Designing a minibinder for a DUF3253 domain protein

The binder covers a mostly helical surface on a DUF3253 domain-containing protein from an Anaerolineales bacterium. It offers acidic side chains, nonpolar patches and a loop at the end of the chain. All structures and outcomes here are computed, and none has been measured.

The target sequence: MSSKKYTKKISDEEVRETILQMCSAAGTDSSVKPEDIAIEIYPEEWQSVLKRVRLFAKQLALTNEIEILRKGQPVDPNDFKGLIRLRVTEAFLNGDNERANLSIA

The starting 88-residue binder: MSEEEKQFKKWKKAIEKIIKKTNVSDSMKKLAKMGLKGLKKAKSKNRKKLLAKILSRLIVRQMKRNGLDKKEYEKFLKAYEKFMKALQ

Each round alters the reference, meaning the best design so far. The changed residues are always the binder's, and the partners they touch are the target's.

Round 1 changes Ser56 to Tyr and Arg61 to Thr. In helix 3, Ser56 touches Ile104, while Arg61 forms salt bridges with Glu14 and Glu40 and hydrogen-bonds to Thr18. I'd call the pair a heavy loser for predicted binding. No reliable pose emerges; lost charge pairing or the bulky tyrosine could be responsible.

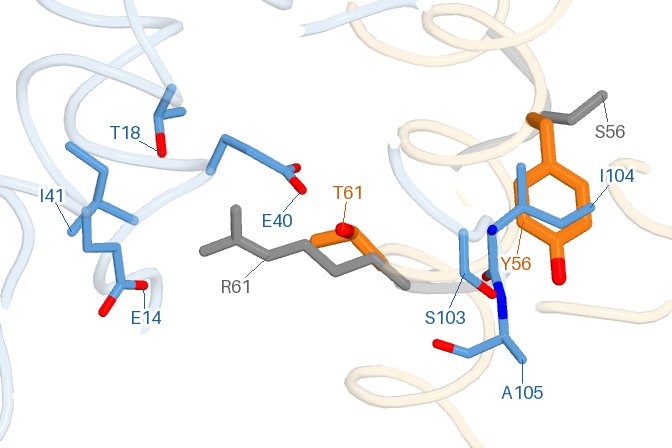
Arg61 to Thr and Ser56 to Tyr, overlaid on the earlier pose near Glu14, Glu40 and Ile104, with old side chains gray, new ones orange and target residues blue. Here and below, any dashes link polar atoms that lie close in one sampled model; the description keeps to bonds found in a majority of the models.

Round 2 changes Met34 and Gly35, both in helix 2, to Trp. Met34 rests against Ala26 and Ser30, and Gly35 makes a backbone hydrogen bond with Ala25. For this variant, predicted binding deteriorates sharply. It finds no convincing placement, probably because such large rings cannot fit where the backbones come so close.

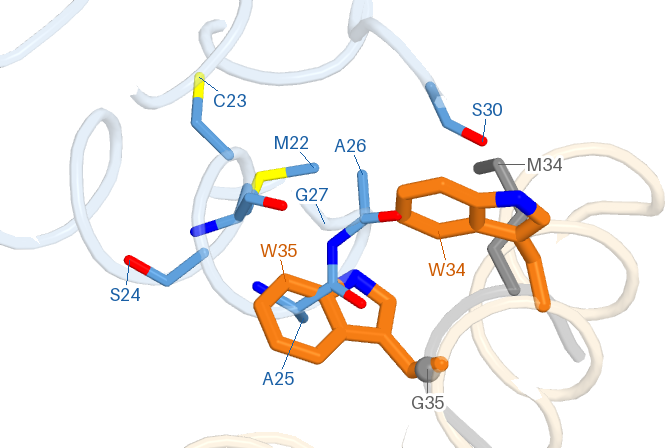
Met34 to Trp and Gly35 to Trp, overlaid on the earlier pose beside Ala25, Ala26 and Ser30.

Round 3 changes Leu31 to Met and Leu50 to Lys. Leu31 nestles against Met22, Ala25 and Ala26, and Leu50 lies against Asp96 and Arg99. These changes seem to diminish predicted affinity greatly. Lys50 gains hydrogen bonds to the backbone of Phe92 and Gly95, but Met31 loses Ala26. Poorer packing may be the cost, though either change could be to blame.

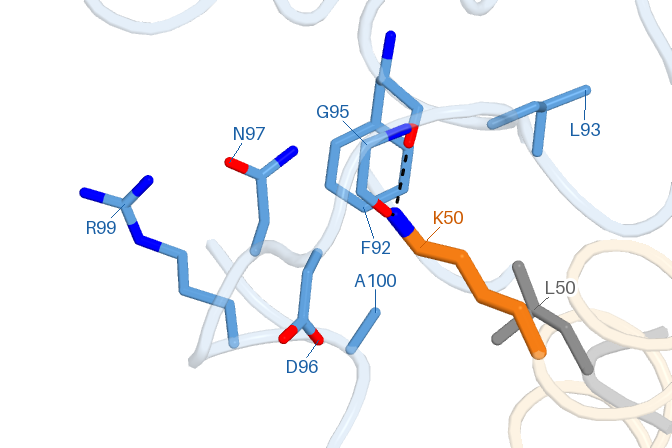
Leu50 to Lys, with Phe92, Gly95, Asp96 and Arg99.

Round 4 changes Tyr80, which touches Ile104 from helix 4, to His. What this produces is much weaker modelled binding. His80 still touches Ile104, so the contacts explain little, although the binder's Arg65 now sits near the like-charged Lys8.

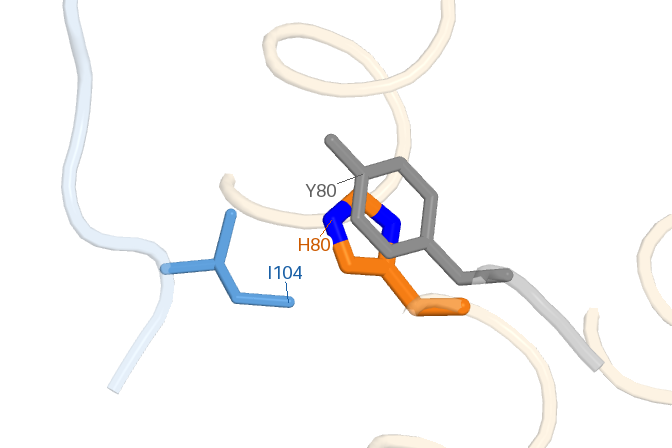
Tyr80 to His, beside Ile104.

Round 5 changes Leu50 to Arg and Val60 to Ala. Leu50 meets Asp96 and Arg99, while Val60 only grazes Ile104. I'd call this a winner for predicted binding, and it becomes the reference. The pose shifts, Arg50 hydrogen-bonds to the backbone of Phe92 and Leu93, and Ala60 has no lasting partner. Arginine suits exposed carbonyls, but the credit belongs to the pair.

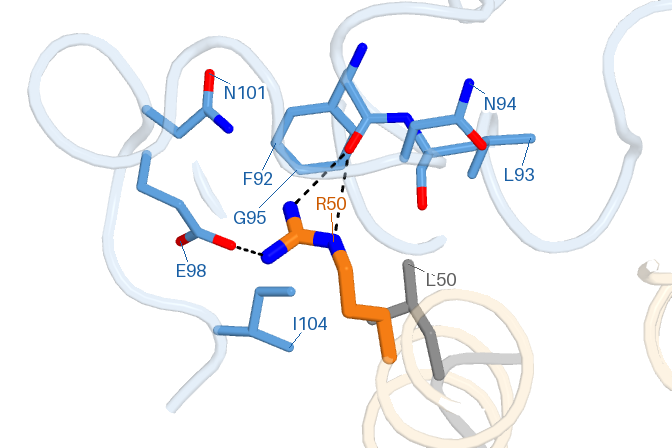
Leu50 to Arg, with Phe92, Leu93 and Gly95.

Round 6 changes Arg50 to Asn and Arg57 to Met. Arg50 holds those new backbone bonds, and Arg57 bonds to the backbone of Ala105. For this variant, predicted binding deteriorates. Asn50 touches Asn97 and Met57 touches Ile104, but neither keeps the hydrogen bonds, which may account for the drop.

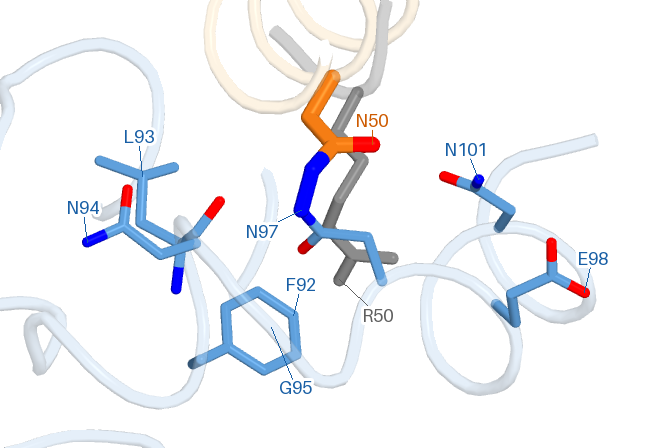
Arg50 to Asn, with Phe92, Leu93 and Asn97.

Round 7 changes only Arg50, the partner of Phe92, Leu93 and Gly95, to His. This seems to diminish predicted affinity severely. His50 lies against Ala100 instead, and the binder's Asn46 and Ile54 lose Asn94 and Ser24. The ring may both miss the carbonyls and unsettle neighboring contacts.

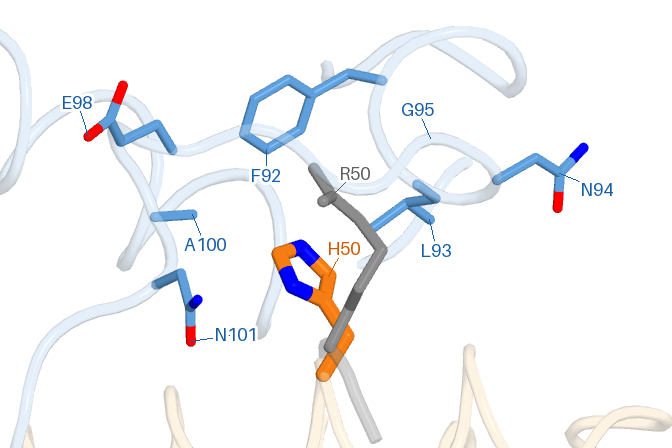
Arg50 to His, with Phe92, Leu93 and Ala100.

Round 8 changes Arg47 to Gln and Gln62 to Lys. Arg47 pairs with Glu90, leans on Leu93 and bonds to Asn94, while Gln62 hydrogen-bonds to Glu40. What the pair produces is weaker predicted binding. Gln47 keeps only Asn94, and Lys62 forms a salt bridge with Glu40. Perhaps the new bridge cannot repay the lost one.

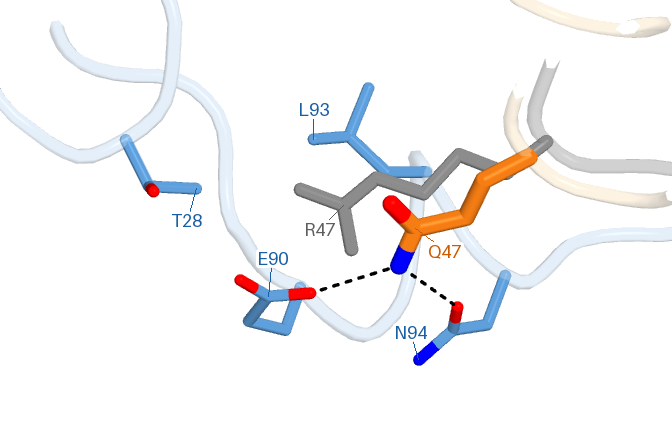
Arg47 to Gln, with Glu90, Leu93 and Asn94.

Round 9 changes Gln62, the helix 3 partner of Glu40, to His. I'd call it a winner in the prediction, and it is carried forward. His62 keeps the hydrogen bond, while the binder's Arg61 moves its salt bridge from Glu40 to Glu17. The stiffer ring may present its donor better, though the contacts hardly settle that.

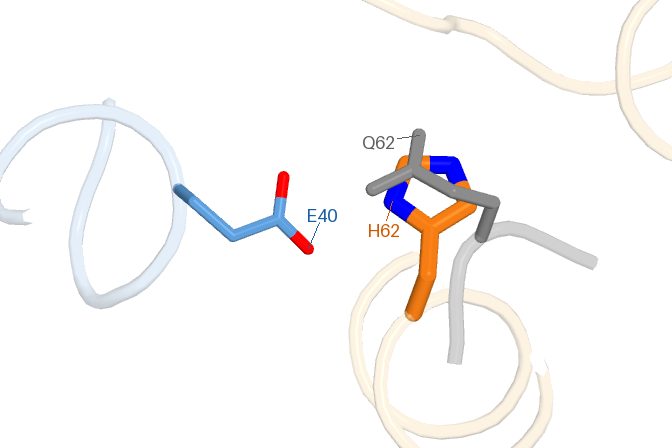
Gln62 to His, beside Glu40.

Round 10 changes Arg57 to Asp and Arg65 to His. Arg57 bonds to the backbone of Ala105; Arg65 bridges Glu14 and Glu40 and contacts Thr18 and Ile41. For this variant, predicted binding persists about unchanged, so the reference stays. Both replacements merely brush the target, suggesting that these arginines contribute less than their contacts imply.

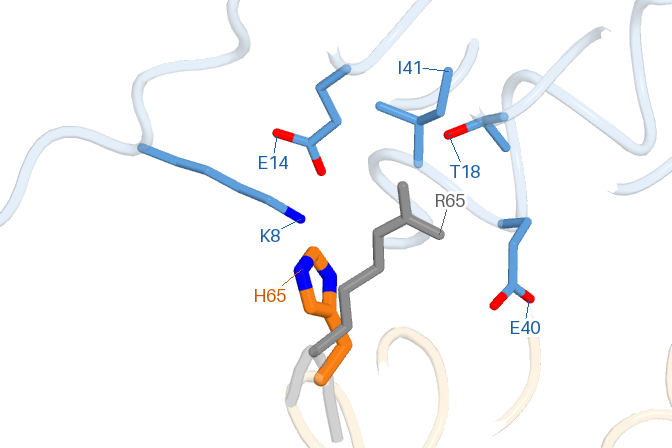
Arg65 to His, with Glu14, Thr18, Glu40 and Ile41.

Round 11 changes Val24, in a loop, to Thr and Gly38, in helix 2, to Asn. Neither old residue has a consistent partner. The pair seems to enhance predicted affinity and becomes the reference. Thr24 still makes no lasting contact, but Asn38 hydrogen-bonds to the backbone of Ala25 and Ala26. An amide suits carbonyls near a helix end, making it the likelier contributor, though it is not tested alone.

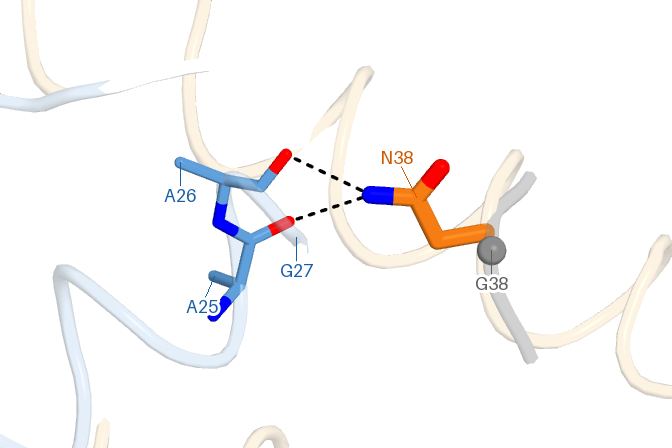
Gly38 to Asn, with Ala25, Ala26 and Gly27.

Round 12 changes Lys53 to Tyr and Arg57 to Met. Lys53 has no regular partner, and Arg57 now touches Ile104 and bonds to its backbone. What this produces is essentially unaltered modelled binding, and it is not kept. Tyr53 meets Asn97, Ala100 and Leu102, and Met57 meets Leu102 and Ile104. Extra packing on a probably flexible loop may be worth little.

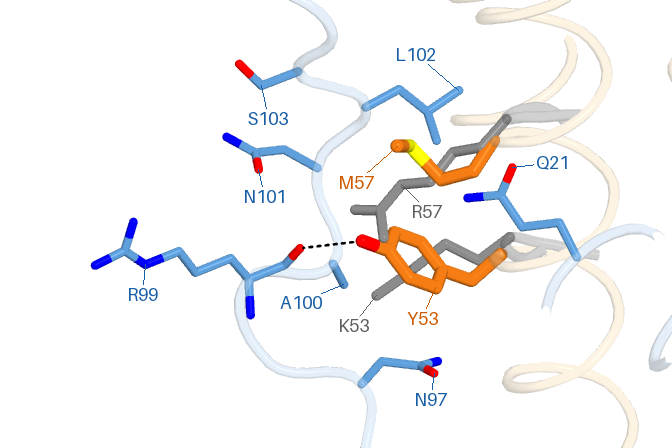
Lys53 to Tyr and Arg57 to Met, with Asn97, Ala100 and Leu102.

Round 13 changes Ser27, which touches Asp36, to Thr and the unengaged Lys53 to Tyr. I'd call this neutral for predicted binding, leaving the reference in place. Tyr53 reaches Ile104, Thr27 only skims the surface, and the binder's His62 loses Glu40 as its Ser25 gains it. Gains and losses may cancel.

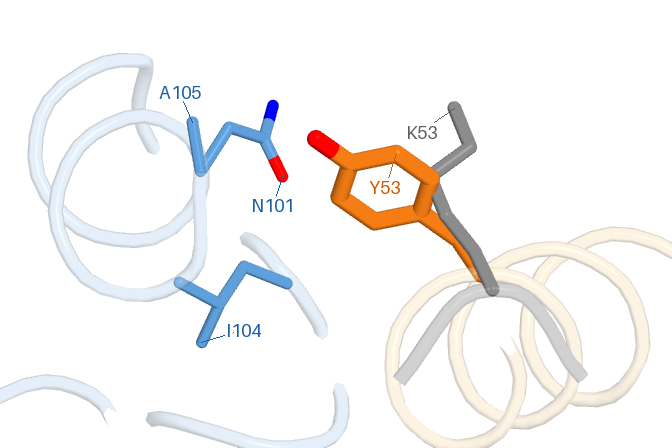
Lys53 to Tyr, with Asn101, Ile104 and Ala105.

Round 14 changes Arg50 to Thr and Arg57 to Met. Arg50 bonds to Asn101 and the backbone of Phe92 and Leu93, and Arg57 holds Ile104. For this variant, predicted binding persists at about the same level, and the reference stands. Thr50 scarcely reaches Leu93, while Met57 lies against Leu102 and Ile104. The Arg50 bonds thus look dispensable in this reference, and contacts alone do not explain why Thr fares better than Asn or His did earlier.

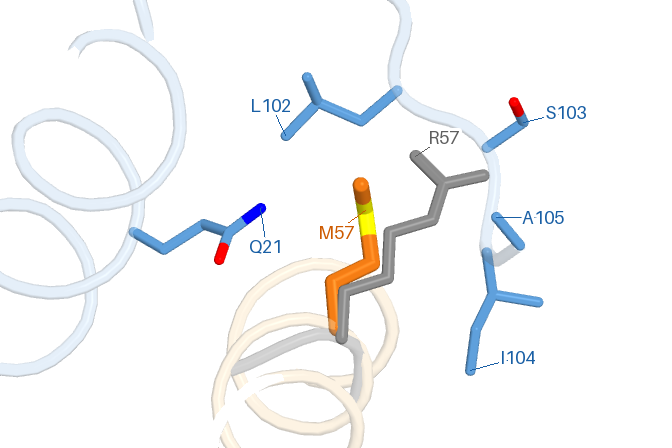
Arg57 to Met, with Leu102 and Ile104.

Round 15 changes Arg47 to Thr and Leu58 to Lys. Arg47 engages Glu90, Leu93 and Asn94, and Leu58 sits against Gln21 and Met22. The pair seems to diminish predicted affinity drastically. No dependable pose remains, plausibly because a salt bridge disappears while a charge enters a largely nonpolar contact.

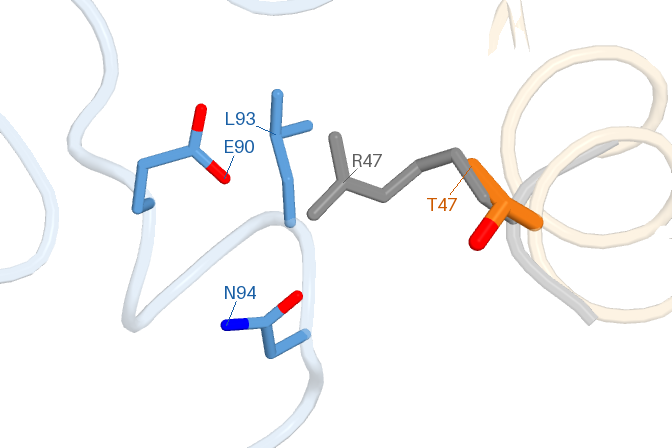
Arg47 to Thr, overlaid on the earlier pose beside Glu90, Leu93 and Asn94.

Round 16 changes Lys53, still without a partner, to Pro and Leu58, against Gln21 and Met22, to Ala. What this produces is far weaker predicted binding. The pose moves, Ala58 retains only Gln21, and Pro53 makes no stable contact. Proline may distort helix 3, and alanine may leave a gap over Met22.

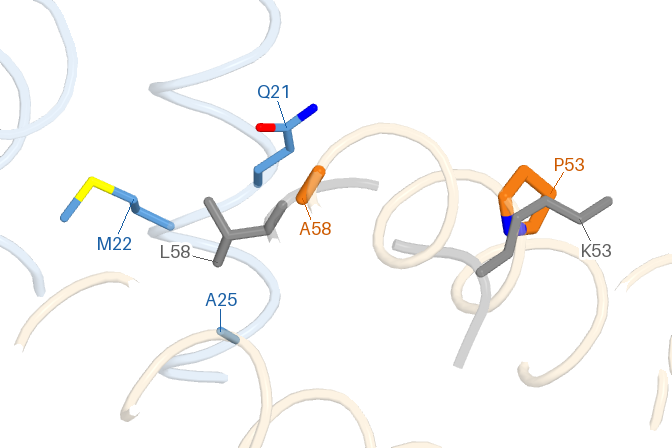
Leu58 to Ala and Lys53 to Pro, with Gln21, Met22 and Ala25.

Round 17 changes Arg47 to Lys and Ala60 to Leu. Arg47 contacts Glu90, Leu93 and Asn94, while Ala60 is unengaged. I'd call the pair neutral for predicted binding, and it is not adopted. Lys47 keeps the Glu90 salt bridge and the Leu93 contact, and Leu60 reaches Ile104. Set beside Gln and Thr, this suggests that position 47 wants a long, positive side chain.

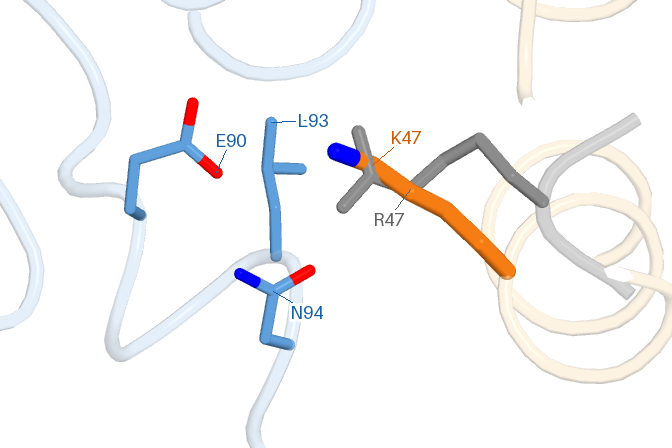
Arg47 to Lys, with Glu90, Leu93 and Asn94.

Round 18 changes Ile54 to Leu and Arg65 to Gln. Ile54 touches Gln21 and Ser24, and Arg65 spans Glu14, Thr18, Glu40 and Ile41. For this variant, predicted binding persists roughly unchanged, so the reference holds. Leu54 meets Ser24 and Phe92, and Gln65 bonds to the backbone of Ile41. Again, the charge at 65 appears optional.

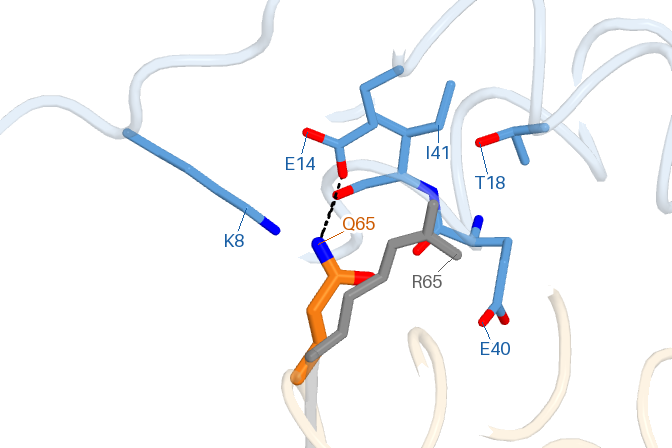
Arg65 to Gln, with Glu14, Glu40 and Ile41.

Round 19 changes Leu31 to Phe and His62 to Lys. Leu31 fits against Met22, Ala25 and Ala26, and His62 bonds to and rests on Glu40. These changes seem to diminish predicted affinity. Phe31 trades Ala25 for Val32, Lys62 forms a salt bridge with Glu40, and the binder's Leu58 loses Met22. Disturbed packing is plausible, but Lys62 now features in two losing pairs.

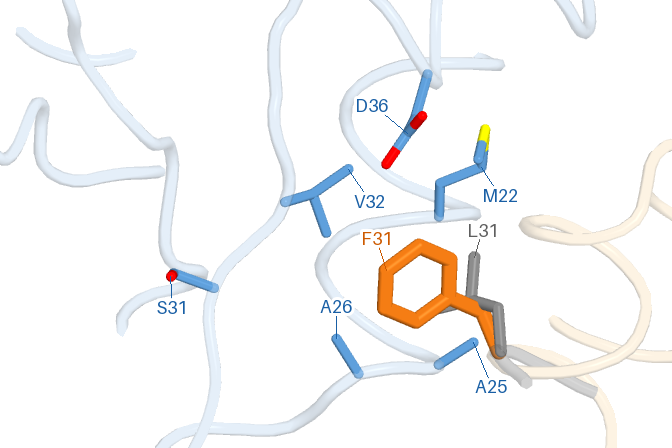
Leu31 to Phe, with Met22, Ala25, Ala26 and Val32.

The best design is the one from round 11, predicted to bind far better than the start. It carries Val24 to Thr, Gly38 to Asn, Leu50 to Arg, Val60 to Ala and Gln62 to His.

Its sequence: MSEEEKQFKKWKKAIEKIIKKTNTSDSMKKLAKMGLKNLKKAKSKNRKKRLAKILSRLIARHMKRNGLDKKEYEKFLKAYEKFMKALQ

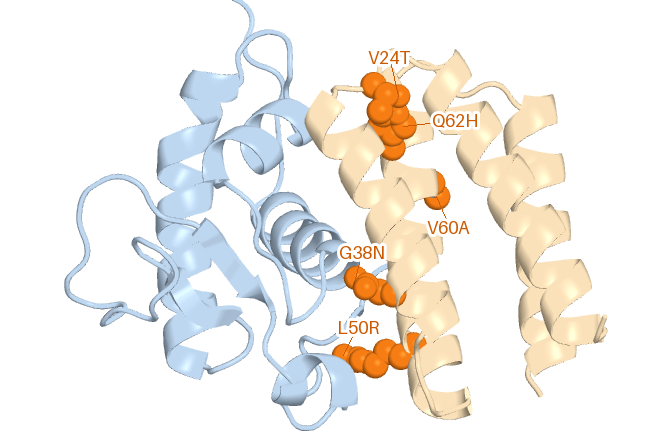
The final complex, target pale blue and binder pale orange, with side chains that differ from the start as orange spheres.

The predictions favor a close nonpolar fit over the target's Gln21 to Ala26, supplied by the binder's Leu31, Met34, Ile54 and Leu58, with Gly35 allowing a close approach and Asn38 bonding to the backbone. They also favor Arg or Lys at binder position 47 facing Glu90, His at 62 facing Glu40, and Tyr over His at 80. Arg suits position 50, although Thr is tolerated, and positions 57 and 65 accept several substitutes.

They argue against His at 50 and, on the evidence of paired changes only, against Trp at 34 and 35, replacing Leu31 or Leu58, Asn at 50, Pro at 53, Lys at 62, and Tyr56 together with Thr61. Extra packing against the target's terminal loop brings no clear predicted gain.